The target is the phage gp6-like head-tail connector protein from Snodgrassella alvi.

Target sequence: MSIVALSEVKQHLRYDDSESDVILELYINAAEAFIKKYLNQTDVDLSNIAIKQAALLLIGHWDADRNGGSSELPNGQHLPSAVLALLEPFRMPLVV

Starting minibinder: SLYMRAKREKNIKEIIEIIKKYDIPPEVLLRIRDSPEFQQMLKDAGENDEPVEEFMAIVKKYQ

A model of the two together, with the target as the first chain:
Amino acid sequence: MSIVALSEVKQHLRYDDSESDVILELYINAAEAFIKKYLNQTDVDLSNIAIKQAALLLIGHWDADRNGGSSELPNGQHLPSAVLALLEPFRMPLVV
Amino acid sequence: SLYMRAKREKNIKEIIEIIKKYDIPPEVLLRIRDSPEFQQMLKDAGENDEPVEEFMAIVKKYQ
Repeated sequence: MSIVALSEVKQHLRYDDSESDVILELYINAAEAFIKKYLNQTDVDLSNIAIKQAALLLIGHWDADRNGGSSELPNGQHLPSAVLALLEPFRMPLVV
Repeated sequence: SLYMRAKREKNIKEIIEIIKKYDIPPEVLLRIRDSPEFQQMLKDAGENDEPVEEFMAIVKKYQ
């Protein structure tokens, strides 16, 4: 199941039409895949509210990046610190 | 026209289903977002007879 529903993303970003639905679905799938890879564990509950909030923030980051208006696209490797802070408790413990 | 709007909606739904169906890496999805091919495909969605084939070609190019 998806980490966040399209309706949740549209409510979060205040979209009221369907013009961007394909782009938002692309972001939902990218955020889910990224977060699963970043957490690097199989037992995390992706329906957890902090993880869902991290996904919404990440999607919002990419959506704002797309609307920047520059002829060069911003480097997508700058993740918001709030996303990392929300995800940090769910990463694997430090390997000893 | 109403026909082209309906075709656009159908084609966009098919693209969304492909995005949901395939496990495309997030870095590839962001490259697709930024690609001129994908932006043109969305612009022309009301005229496209083969949206799945065109989208999969874009995915393949940006893998």

All the structures and effects on binding described here are computed, not measured in an experiment.

Q: Does K7R, in the binder's first helix, impair binding to the target?

A: No, predicted binding is left about where it was. Neither lysine nor arginine keeps in touch with the target, although binder L30 picks up a contact with target Y27. The starting design remains the baseline against which variants are compared.

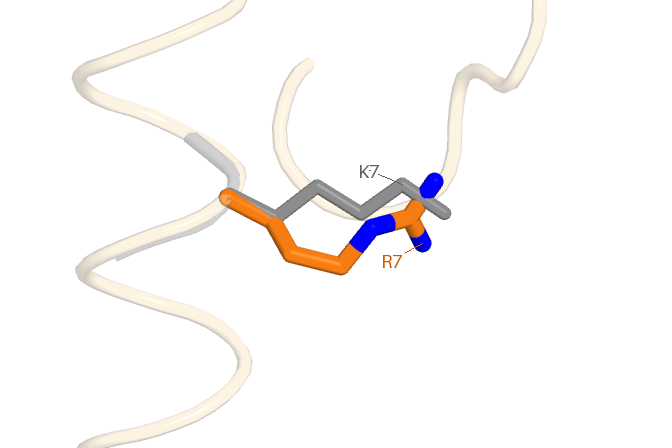
K7R, with no target residue near enough to draw; close-ups show the old side chain in gray, the new one in orange and target residues in blue. These views use one predicted model apiece and draw its polar contacts as dashes; the text follows the consensus of the predictions, so the two can differ.

Q: May I ask whether R33E, in the second helix, loosens the binder's hold?

A: Yes, the predicted hold is greatly reduced. Binder R33 lies against target Y27 and R66, donates a hydrogen bond to the backbone of W62 and forms a salt bridge with D65. Glutamate cannot donate that bond and may be repelled by D65, but this variant cannot be placed reliably, so its contacts are unknown. We keep arginine.

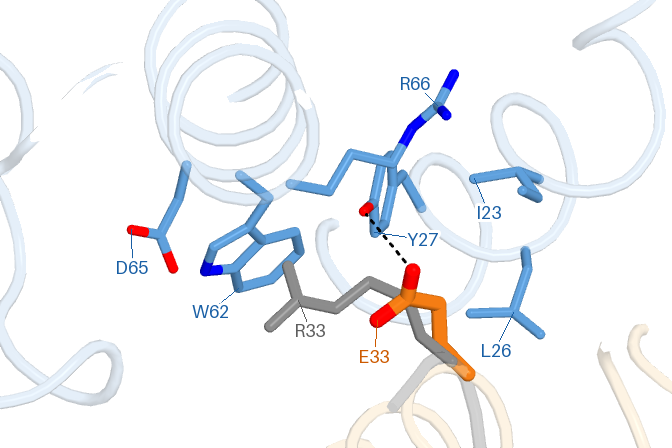
R33E near target Y27, W62, D65 and R66.

Q: For the R33K variant, which way does binding move?

A: Downward: predicted binding deteriorates. Of arginine's partners on the target, lysine retains only Y27. The binder shifts, and its I12 meets target V22. Positive charge alone is apparently not enough to reproduce arginine's interactions, and the baseline stands.

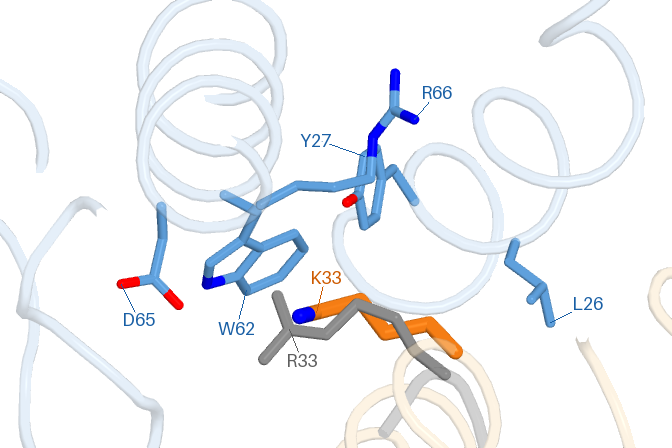
R33K beside target Y27, W62, D65 and R66.

Q: Does L42N, in the third helix, impair binding?

A: Yes, predicted binding is severely impaired. Binder L42 covers target V22 and I23, whereas asparagine leaves them and hydrogen-bonds to the backbone of target E19. Binder R8 also bonds to that backbone, and binder I12 and F38 reach V22 as I16 loses it. The new polar contacts seem a poor exchange for hydrophobic cover, so leucine stays.

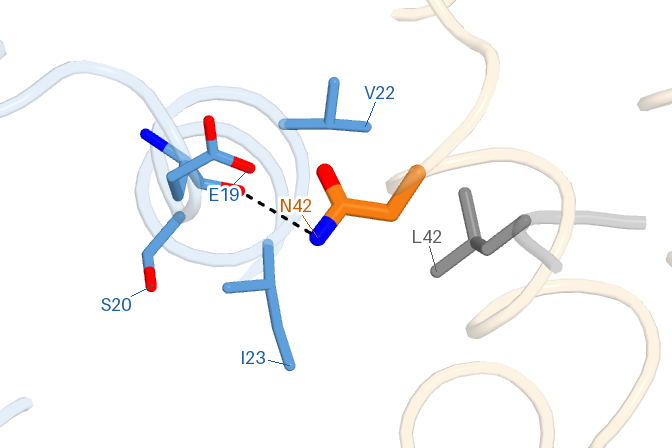
L42N next to target E19, V22 and I23.

Q: Would I16R, in the first helix, reduce how well the binder holds on?

A: Yes, the modelled hold is far weaker. Binder I16 touches target V22 and E25. Arginine adds a salt bridge to E25 but gives up V22. Elsewhere, binder I12 and L30 gain target V22 and Y27 respectively, while binder L42 loses target I23. An exposed salt bridge probably cannot repay the disrupted nonpolar packing, and we discard the mutation.

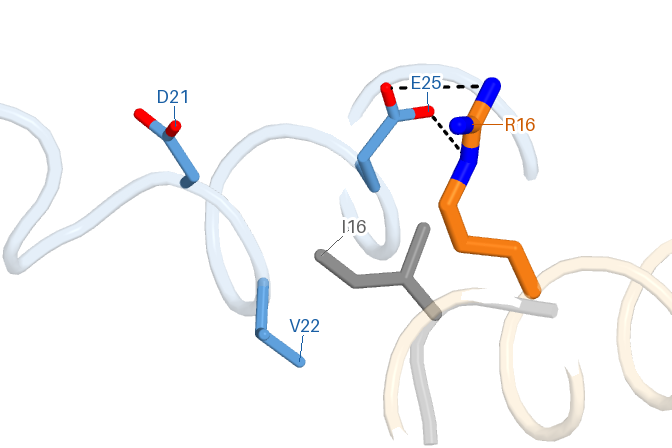
I16R with target D21, V22 and E25.

Q: With I12L, also in the first helix, in which direction does binding change?

A: Upward: predicted binding improves. Binder I12 only grazes target V22, while leucine settles against it. Leucine branches farther from the backbone, which may bring its methyl groups into better reach of the valine, and it also suits a helix well. I12L joins the baseline.

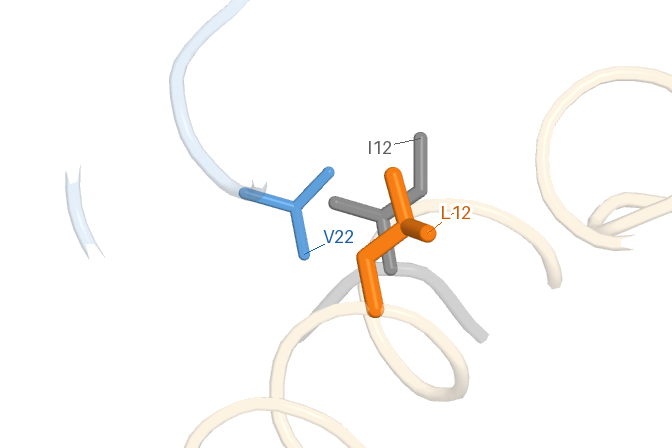
I12L facing target V22.

Q: Does N48R, in a binder loop, impair binding?

A: No, it improves predicted binding. Neither residue makes a lasting contact with the target, so the contacts do not explain the gain. We carry it forward, and the baseline is now I12L/N48R.

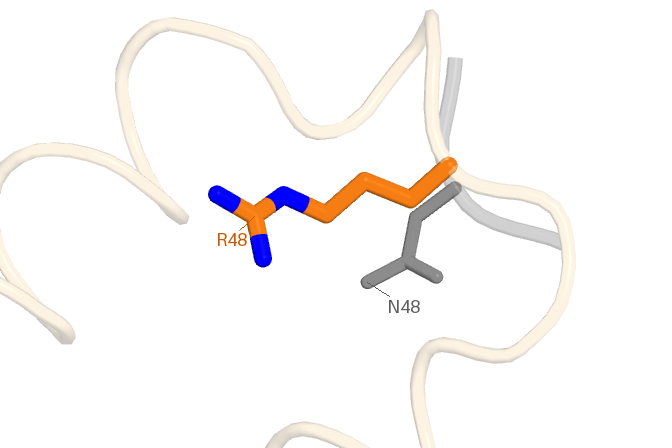
N48R, with no target residue close enough to show.

Q: If you don't mind my asking, does F38W, in the third helix, weaken the hold?

A: Yes, the predicted hold falls sharply. Binder F38 nestles against target V22, I23 and L26. Tryptophan may be too bulky for that space, though the variant yields no trustworthy binding arrangement in which to check. Phenylalanine stays.

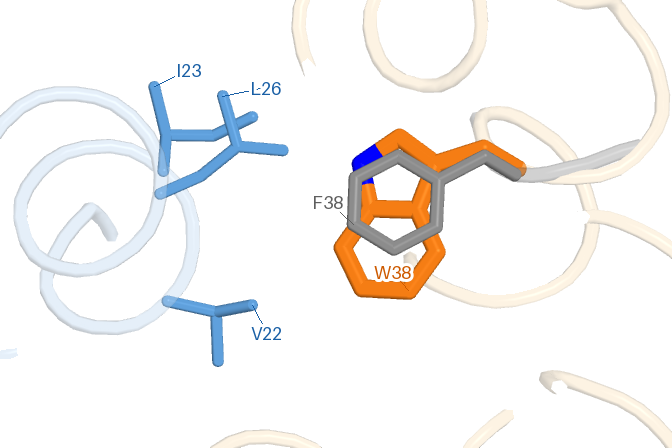
F38W laid onto the earlier design's pose, with target V22, I23 and L26.

Q: For K7R on the I12L/N48R baseline, which way does binding go?

A: Neither way: computed binding is about the same. Binder position 7 again stays clear of the target with either side chain, and we leave it as lysine.

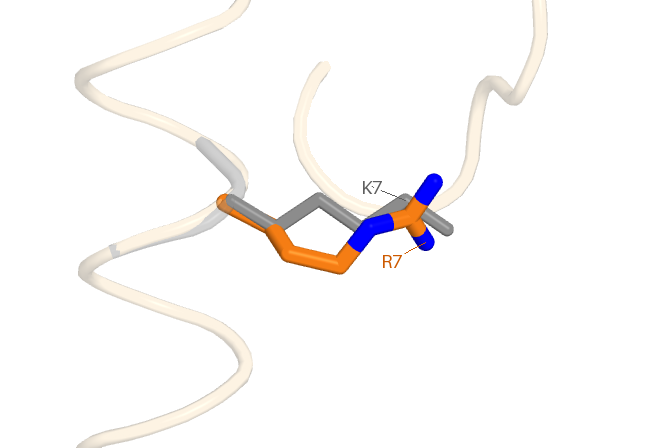
K7R on the updated baseline, with no target residue in drawing range.

Q: Does K10R, in the first helix, impair binding?

A: No, predicted binding is essentially intact. The swap preserves the charge, and neither side chain engages the target in a sustained way, which probably explains the indifference. The baseline does not change.

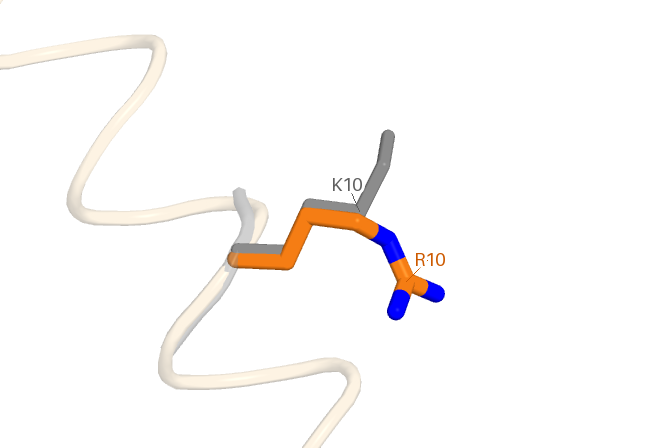
K10R, with no target residue near enough to appear.

Q: And does L42V lessen the binder's grip?

A: No, the predicted grip is about the same. The shorter valine gives up target I23 but still covers V22. Unlike asparagine it is nonpolar, which suggests that character matters more than length here. With nothing gained, we retain leucine.

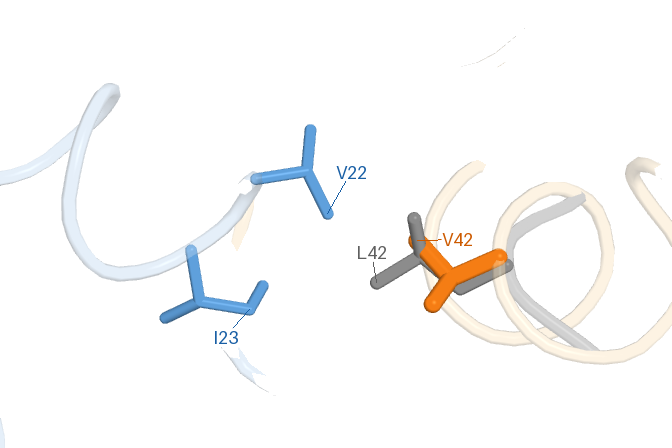
L42V beside target V22 and I23.

Q: For L29I, in the second helix, what is the direction of any change?

A: Downward: modelled binding worsens. Both side chains touch target L26, N29 and A30, but the surroundings change. Binder I19 trades its packing against target N29 for E25, and the backbones of binder I19 and Y22 hydrogen-bond to N29. Binder K20 loses its salt bridge to target E25, and binder L42 loses target I23. Branching close to the backbone may disturb the fit nearby, so the baseline keeps L29.

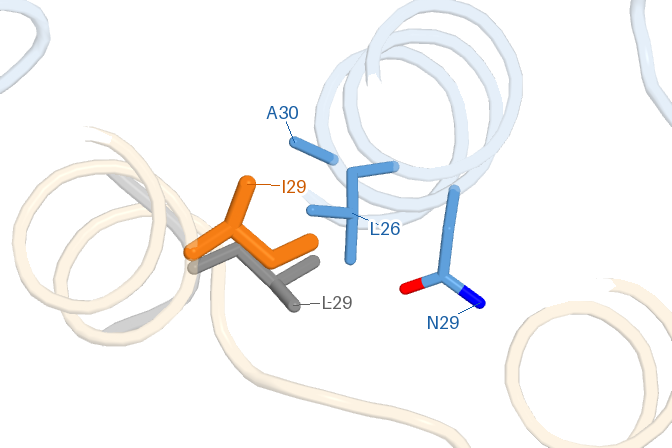
L29I against target L26, N29 and A30.

Q: Does R33V impair binding?

A: No, predicted binding is roughly unchanged. In the current baseline, binder R33 lies against target Y27 and R66 and hydrogen-bonds to S71 and the W62 backbone. Valine makes no such bonds, but rests on Y27 and W62 with the binder in a different orientation. Nonpolar contact with these rings may compensate in a way that lysine and glutamate do not, although those were tried on the starting design. We keep R33.

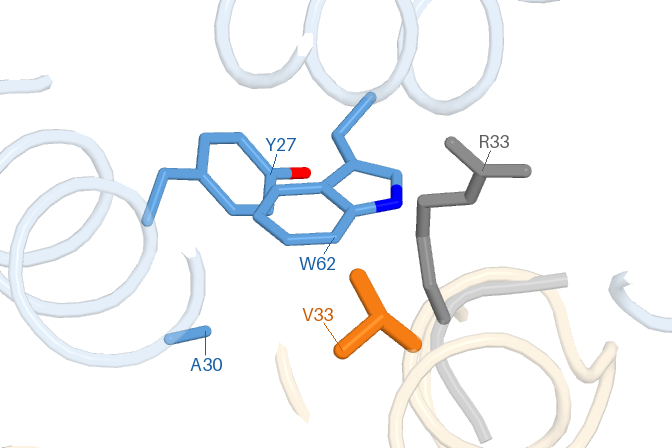
R33V with target Y27, A30 and W62, the old binder laid onto the new pose.

Q: May I ask whether L30R, in the second helix, reduces the hold?

A: Yes, the predicted hold is much reduced. Binder L30 sits against the rings of target Y27 and W62, while arginine finds no stable partner on the target. The binder shifts, and its K20 loses the salt bridge to target E25. This aromatic surface seems to favor a nonpolar side chain, and the variant is dropped.

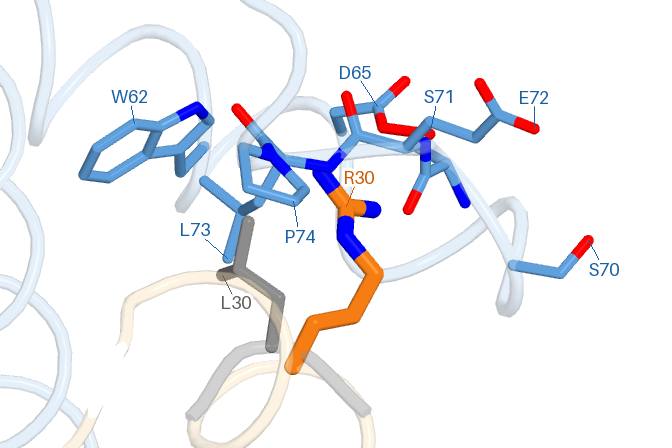
L30R near target W62, D65 and the stretch from S70 to P74.

Q: For P26G, in the same helix, which way does binding move?

A: Steeply downward, by prediction. The ring of binder P26 fits against target A30, A33, F34 and P74. Glycine holds none of these contacts, and the binder docks differently. Losing proline's nonpolar surface, its rigidity or both could be responsible. Proline stays.

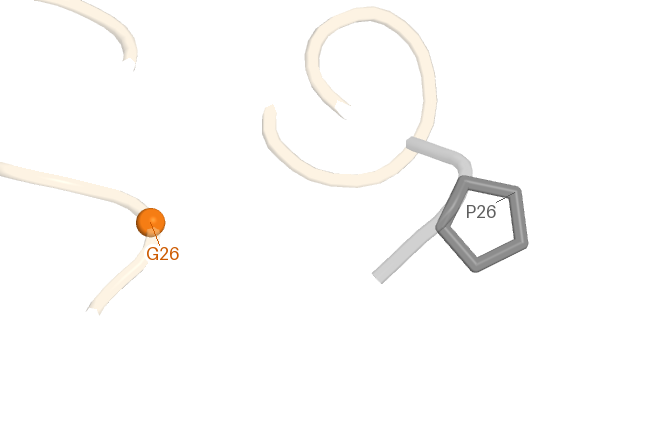
P26G with the old binder laid onto the new pose and no target residue close enough to draw.

Q: Does L42M impair binding?

A: No, computed binding is left much as it was. Methionine keeps target V22 but not I23, which binder R33 now reaches, while binder F38 loses target L26. A flexible nonpolar chain appears to serve as well as leucine, and the baseline is unchanged.

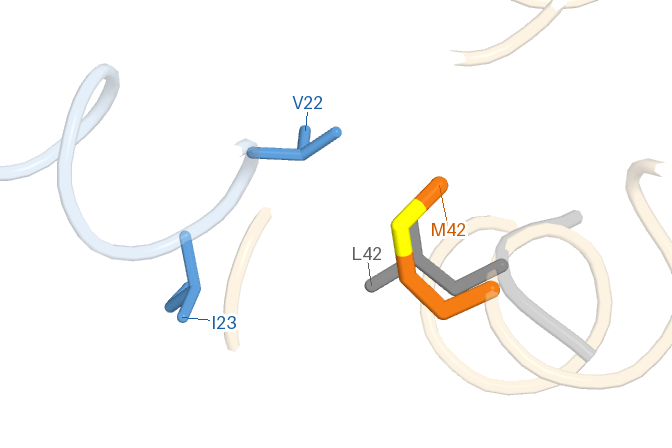
L42M alongside target V22 and I23.

Q: Might L42F reduce how well the binder holds on?

A: No, the predicted hold is about equal. Phenylalanine covers both target V22 and I23, as leucine does. Binder I15 replaces L12 against V22, and binder F38 loses target L26. The position seems to have room for a ring without profiting from it, so we keep leucine.

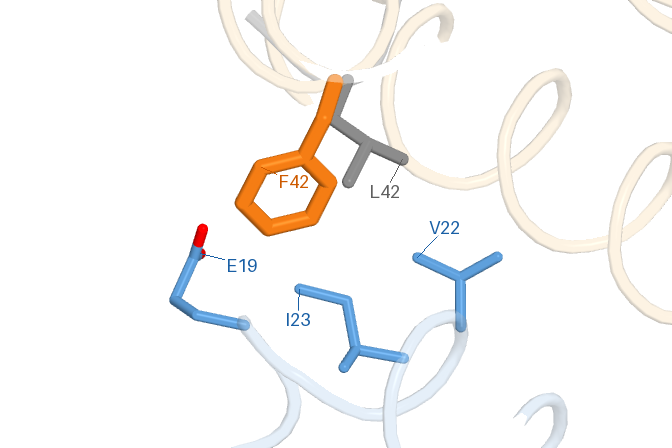
L42F with target E19, V22 and I23.

Q: For L42N on the I12L/N48R baseline, what is the direction of any change?

A: Downward: predicted binding deteriorates greatly. Where leucine rests on target V22 and I23, asparagine only brushes them and E19. Since valine, methionine and phenylalanine are all tolerated, the likely cause is a polar amide facing a hydrophobic patch. We do not adopt it.

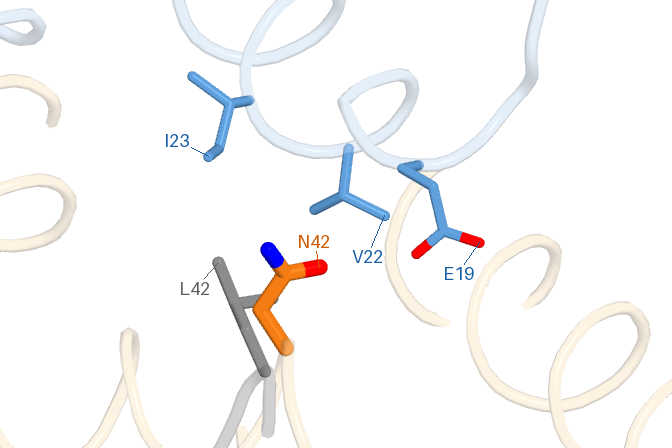
L42N on the updated baseline, near target E19, V22 and I23.

The best design overall is I12L/N48R. It is predicted to bind far better than the starting minibinder, and its interface is modelled with confidence.

Final sequence: SLYMRAKREKNLKEIIEIIKKYDIPPEVLLRIRDSPEFQQMLKDAGERDEPVEEFMAIVKKYQ

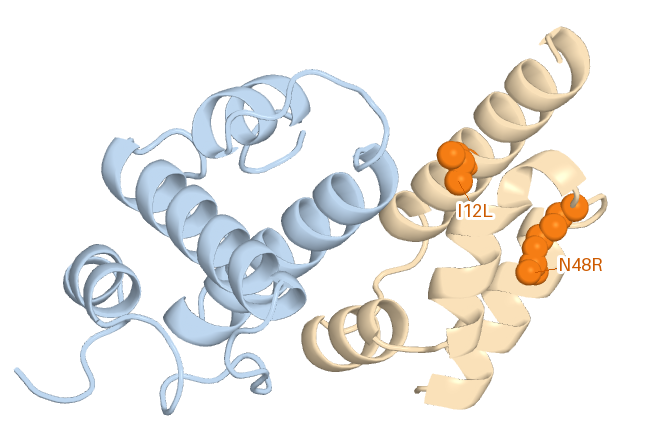
The final complex, with the target in pale blue, the binder in pale orange and the mutated side chains L12 and R48 as orange spheres.

So what does this target want from a binder? The predictions favor nonpolar cover for target V22, I23 and L26, supplied by binder L12, I16, I19, F38 and L42. Leucine beats isoleucine at 12, and phenylalanine beats tryptophan at 38, while 42 accepts nonpolar side chains from valine to phenylalanine. In the binder's second helix, they favor proline at 26 against target A30, A33, F34 and P74, leucine at 29 against target L26, N29 and A30, and leucine at 30 against target Y27 and W62.

Binder position 33 suits arginine with its hydrogen bonds, or valine in another orientation. Binder R8 and K20 form salt bridges with target E19 and E25, though neither position is mutated here. Away from the interface, arginine is favored at binder position 48 for unexplained reasons and makes little difference at 7 or 10.

Above all, the predictions argue against polar or charged replacements for the binder's hydrophobic contacts at 16, 30 and 42, even when a new salt bridge or hydrogen bond forms. They also disfavor glycine at 26, isoleucine at 29, glutamate or lysine at 33, and tryptophan at 38.